Variants of a minibinder against RuvC

The target was the crossover junction endodeoxyribonuclease RuvC from Bacillota.

Target sequence: MIILGIDPGVIFTGYGVISVKEKKPFLVDYGIIEIDREKGLPERLNGIYKRVINLCDNFCPGALALEEIYFNKNSRTALTVGHMRGAVILAAVHREVDVFTYTPLQIKQTISGYGRAAKEQIQRMVKLILGLPELPEPDHAGDALAAAICHYYIARTMGRVNRG

Starting minibinder: MSKLEELEELLEELKELQKRSDDKVVEDFYDIFDRFIEVIILFNSDSDEFVKVSKEFDKEAEKFVKKNWKLIRKKIQ

Predicted complex (target, then binder):
């Protein structure tokens, strides 16, 4: 089973791809989607859309995991990230990939066992879970991997409970 | 058994695992880790005691991975 994690940002969008074999997640790929800042919003959305389409075509994920955003005083940033999320979701729909969203609190609690975990602890747990030689860099890619791992564990655990 | 007691038992299982060096230590680690995550998801607790046990479990898990890194890499190849 392949899970694609996406962490949308204003400038960078992180992605992480994991494979699950014998109930254990493994790293397949991770990185950053960077779209030319010189472009206007429509072109940047199209760029994100095309890259996510390519990720879906290359890896054939069964699910896309997406971190939920929090609104704050900087509404321009929140709107831009919201638009980027829309492009990601649309790309997944066009490839018949189911989308699941998780709050930062859910991701932290699942990965570290507590929602107050520092970002550094989340990155250490991603490294531990996937058996990586180095901390995932940059942060957006590590966060995308964390979202994908979170999806796997929640979906597996809820599948066991629902069957019982 | 309370959910906290279950988490504490998993922590003790992980501490006992640290004393072993047989061929099944990596498999048993991931079984303990999976059960820990299941408790975390089902409990969804934010109590200070739950957080304390979770932090200690994370530290023990990191210690295990560092000690057994070569075995873990062999299993994932």

Every structure and every change in binding described here was computed, and none was measured.

The first variant carried I41D. In the binder's second helix, Ile41 lay against the target's Thr110, Tyr153, Ile154 and Thr157. Predicted binding was weaker than for the starting design, which remained the incumbent. The variant could not be placed reliably on the target, but a carboxylate would probably pay heavily for shedding water in this largely nonpolar patch.

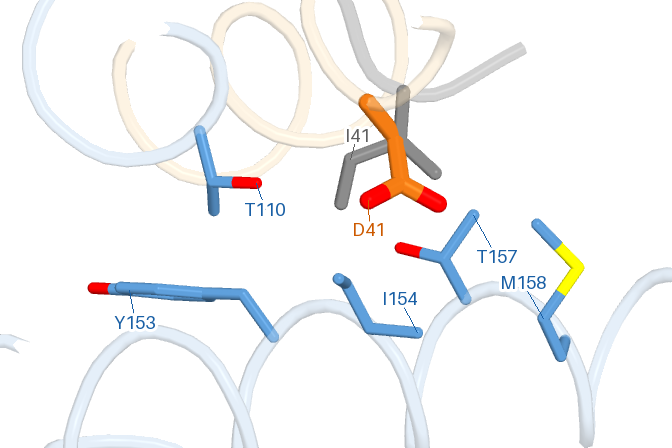
I41D is laid onto the incumbent's pose, with the old side chain gray, the new one orange, and target residues Thr110, Tyr153, Ile154, Thr157 and Met158 blue. Each close-up shows one of several predicted models, with close polar atoms joined by dashes; a bond that most other predictions lack is treated as absent in the text.

K55R changed a lysine in the binder's third helix that rested on the target's Tyr114. This edit weakened predicted binding and left the pose uncertain. Since arginine kept the positive charge, charge alone did not seem to define what the position needed.

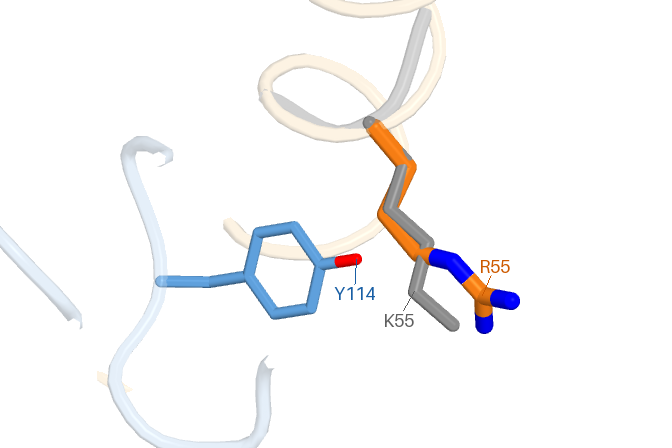
K55R is shown beside the target's Tyr114.

K55H put an imidazole in place of the same lysine, next to the target's Tyr114. Predicted binding was weaker, and no dependable complex emerged. The short ring may have been a poor substitute for a flexible chain lying along the tyrosine.

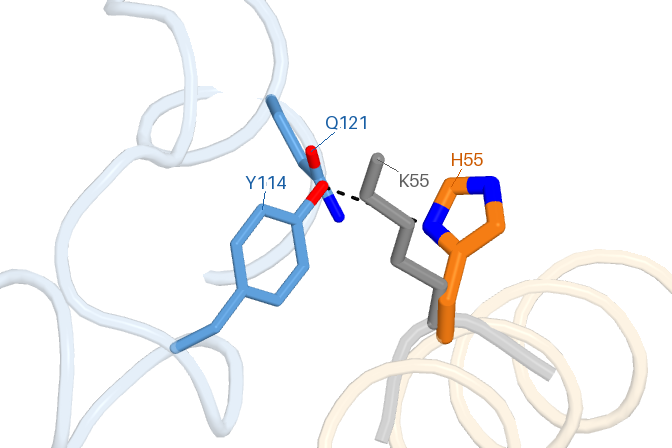
K55H is shown with the target's Tyr114 and Gln121.

The next variant combined K55E and D58N in the third helix, where Lys55 touched the target's Tyr114 and Asp58 its Ser112 and Met125. Predicted binding was essentially unchanged, and neither edit was kept. Glu55 still lay on Tyr114, while Asn58 retained Met125 and hydrogen-bonded to the backbone of Ser112. Both edits may have been neutral, or one may have offset the other.

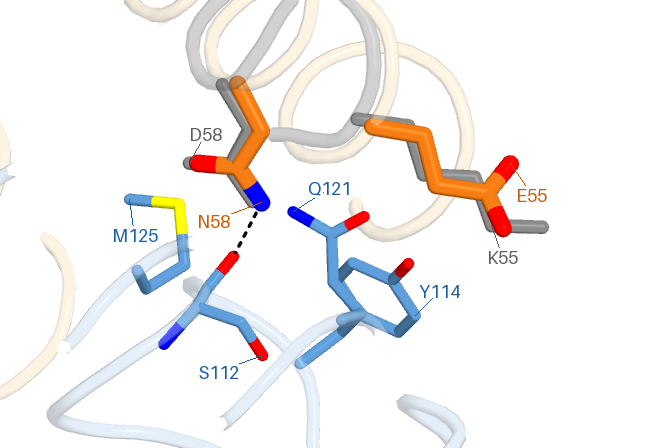
K55E and D58N are shown with the target's Ser112, Tyr114, Gln121 and Met125.

F33I replaced a second-helix phenylalanine that contacted Met125, Leu128 and Ile129 on a target helix. Predicted binding became much stronger, and this variant took over as the incumbent. Ile33 itself touched only Leu128, but the binder's Phe29 now reached that leucine too, and its Tyr30 hydrogen-bonded to the Leu128 backbone and leaned on Ile129. The binder's Asp48 lost its salt bridge to the target's Arg116, and its Glu62 left Leu128. The smaller side chain probably let neighbouring binder residues settle closer to the target.

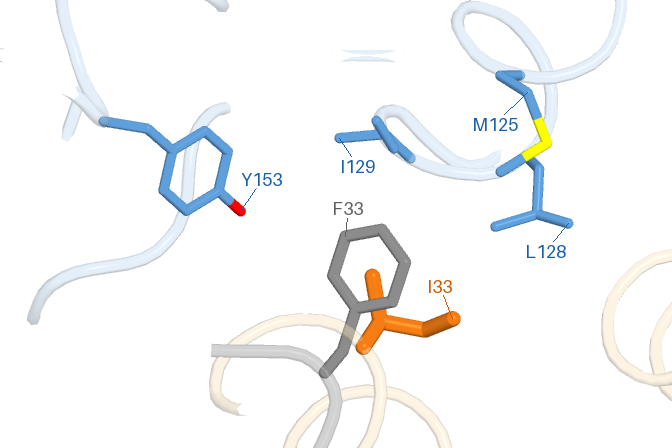
F33I is shown with the target's Met125, Leu128, Ile129 and Tyr153.

K55Y and W69F were made together in the third helix. Lys55 lay on the target's Tyr114, and Trp69 on a target loop comprising Gly131, Leu132 and Pro133. The pair gave much weaker predicted binding. With no trustworthy pose and both sites altered, this variant alone could not show which edit was responsible.

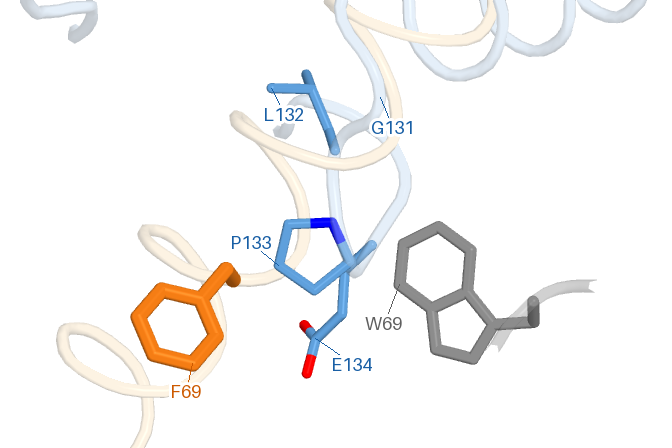
The W69F edit of this pair is laid onto the incumbent's pose near the target's Gly131, Leu132, Pro133 and Glu134.

D34S exchanged a second-helix aspartate that formed a salt bridge with the target's Arg156. Binding was predicted to be much weaker, and the binder's placement became uncertain. Serine is shorter and uncharged, so loss of the ion pair was the likely cause.

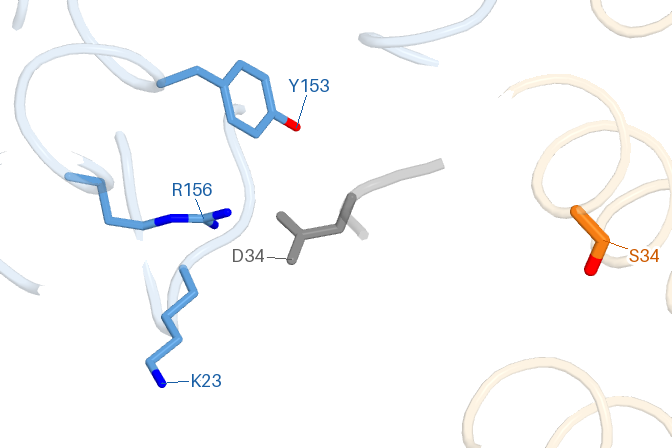
D34S is overlaid on the incumbent's pose with the target's Lys23, Tyr153 and Arg156.

W69F was then made alone, at the tryptophan covering the target's Gly131, Leu132 and Pro133. Predicted binding was much weaker, so this edit could have accounted for the earlier pair's result, although that did not clear K55Y. No reliable pose was found. A phenyl ring probably covered too little of the loop compared with the broad indole.

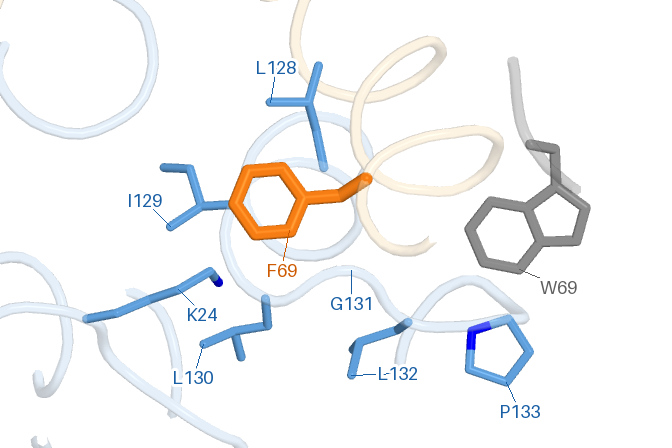
W69F is superimposed on the incumbent's pose beside the target's Lys24 and Leu128 through Pro133.

I41L put an isomer in place of the isoleucine seated among the target's Thr110, Tyr153, Ile154 and Thr157. The result was much weaker predicted binding, without a well-defined complex. Taken with I41D, this suggested that the site depended on isoleucine's beta-branched shape as well as its hydrophobicity.

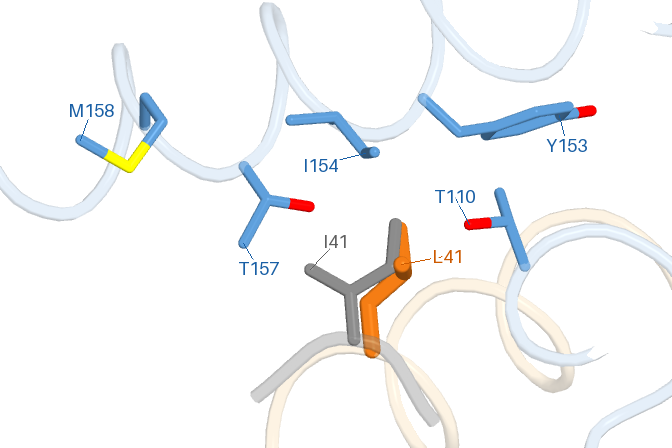
I41L is shown among the target's Thr110, Tyr153, Ile154, Thr157 and Met158.

K75Y and I76H came together at the end of the third helix. Lys75 had no consistent partner, and Ile76 touched the target's Gly131. Predicted binding was much stronger, and both edits passed into the new incumbent. His76 nestled against the target's Phe26, Leu130 and Gly131 and hydrogen-bonded to the Leu130 backbone, whereas Tyr75 only grazed its Lys24 and Phe26.

Elsewhere, the binder's Asp34 gained packing against the target's Tyr153 and Arg156, and the backbone of its Asp46 hydrogen-bonded to the target's Arg116. The binder's Tyr30 parted from Lys24. Histidine, with a flat ring that can also hydrogen-bond, looked like the larger contributor, but neither edit was tested alone.

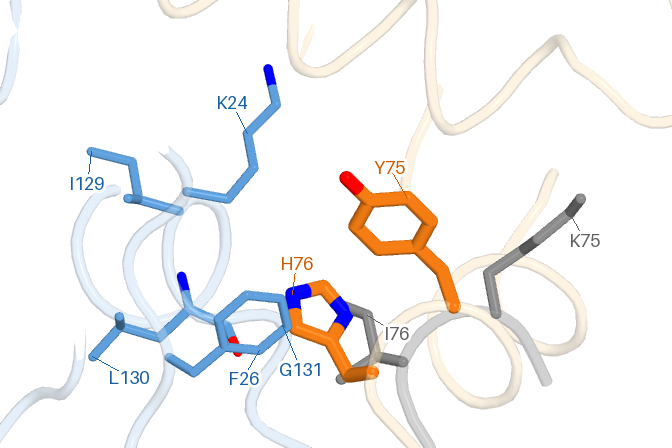
K75Y and I76H are shown with the target's Lys24, Phe26, Ile129, Leu130 and Gly131.

Y30W changed the second-helix tyrosine that lay against the target's Ile129 and hydrogen-bonded to its Leu128 backbone. Predicted binding weakened sharply, and the pose was unresolved. The indole was probably too bulky there, and it could not offer a hydrogen bond from the same position as the hydroxyl.

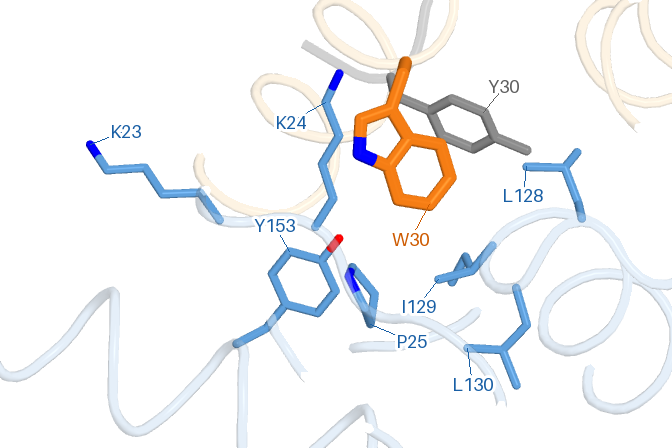
Y30W is shown with target residues including Lys24, Leu128, Ile129 and Tyr153.

S47Y lay in the loop between the binder's second and third helices, where Ser47 just brushed the target's Arg116. The variant had much weaker predicted binding. Tyr47 found no lasting partner. Although the binder's Ile33 picked up contact with the target's Leu128, hydrogen bonds were lost from the binder's Ser45 backbone to the target's Gln109 and from its Asp58 to the target's Gln121. The large ring may have disturbed the loop's conformation.

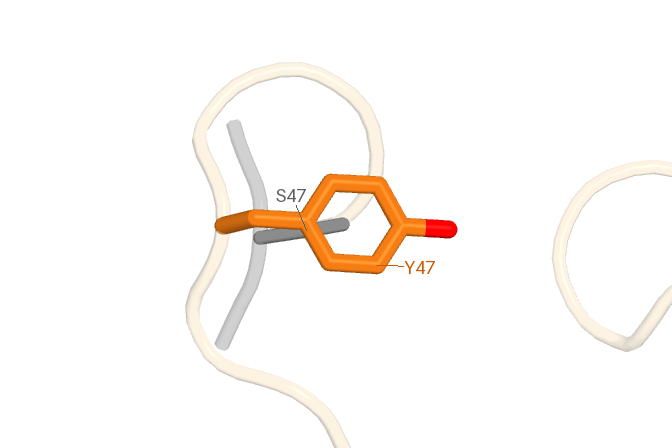
S47Y is shown with no target residue near enough to be drawn.

V51Y replaced a valine early in the third helix that sat against the target's Tyr114. Predicted binding came out much weaker. Tyr51 kept that contact and also reached the target's Arg116, but the hydrogen bond between this arginine and the binder's Asp46 backbone disappeared. The added bulk may have displaced an interaction worth more than the new packing.

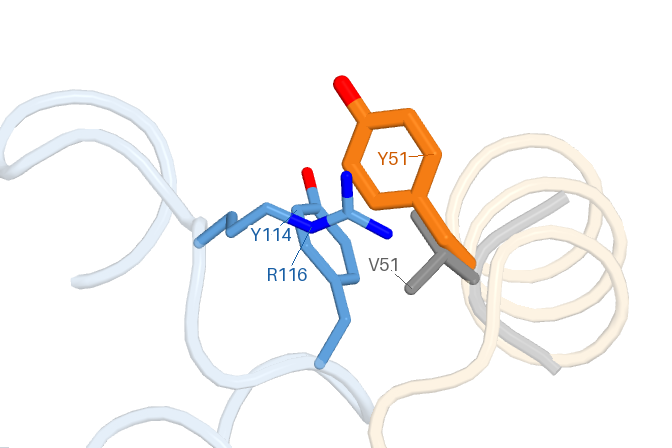
V51Y is shown with the target's Tyr114 and Arg116.

K55E was next made by itself, at the lysine lying on the target's Tyr114. It made predicted binding much weaker. Glu55 still touched Tyr114, and the binder's Glu62 stopped packing against the target's Arg124, which hardly explained so large an effect. D58N may have compensated in the earlier pair, or the edits adopted since may have made the position less tolerant.

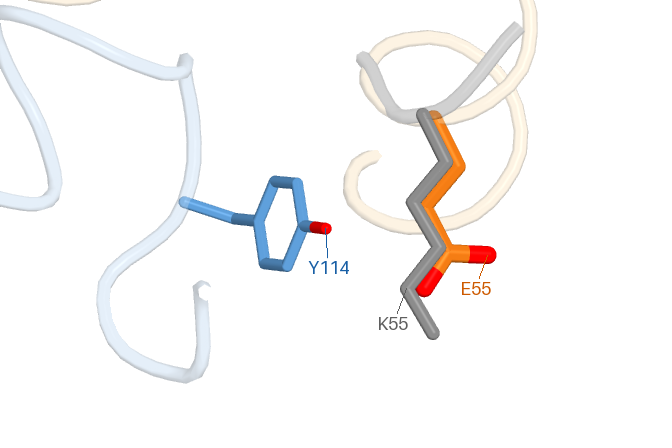
K55E is shown next to the target's Tyr114.

D58A altered the aspartate that contacted the target's Ser112 and Met125 and, in this incumbent, hydrogen-bonded to its Gln121. Much weaker predicted binding followed. Ala58 scarcely reached Gln121 and Met125, and the binder's Glu62 also lost its hydrogen bond to Gln121. The binder's Phe29 and Asp34 came away from the target's Leu128 and Tyr153, respectively, suggesting that Asp58 helped to seat both helices.

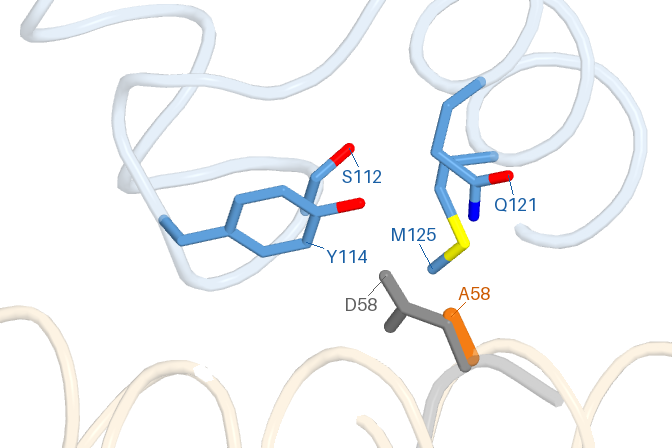
D58A is shown with the target's Ser112, Tyr114, Gln121 and Met125.

I72V shortened a third-helix isoleucine that made only glancing contact with the target's Gly131. Predicted binding was stronger, and the variant became the incumbent. Val72 touched Gly131 just as lightly, but the binder's Tyr30 and Asp34 both gained contact with the target's Lys24. The local contacts did not explain the gain, though a small adjustment in helix packing was plausible.

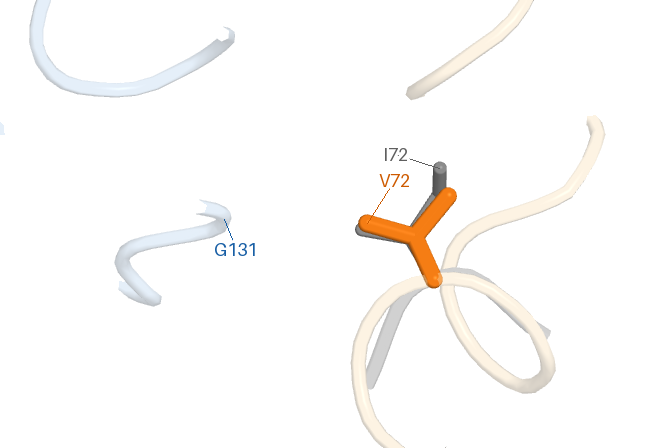
I72V is shown beside the target's Gly131.

That variant was the best overall. It carried F33I, I72V, K75Y and I76H, had a confidently modelled interface, and showed much stronger predicted binding than the start.

Final minibinder: MSKLEELEELLEELKELQKRSDDKVVEDFYDIIDRFIEVIILFNSDSDEFVKVSKEFDKEAEKFVKKNWKLVRKYHQ

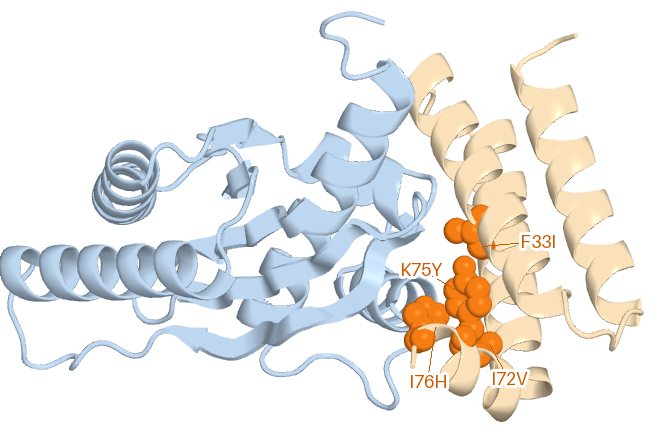
The whole final complex is shown with the target pale blue, the binder pale orange, and the side chains that differ from the start as orange spheres.

Against this target, the predictions favored closely fitted side chains on the binder's second helix. Isoleucine at 41 suited the target's patch of Thr110, Tyr153, Ile154 and Thr157. Tyrosine at 30 suited its Leu128 and Ile129, and aspartate at 34 paired with its Arg156 and Lys24. At 33, isoleucine was preferred to phenylalanine, apparently for the room it left, since it made no steady target contact in the final complex.

On the third helix, they favored valine at 51 and lysine at 55 against the target's Tyr114, a short hydrogen-bonding side chain at 58 near its Ser112 and Gln121, and tryptophan at 69 over its Gly131 to Pro133 loop. Valine was preferred at 72, and Tyr75 and His76 together extended the binder's reach onto the target's Phe26.

The predictions argued against extra bulk at binder positions 30, 47 and 51, against trimming 34, 58 or 69, and against a negative charge at 41. Even conservative exchanges, such as leucine at 41 or arginine at 55, weakened predicted binding.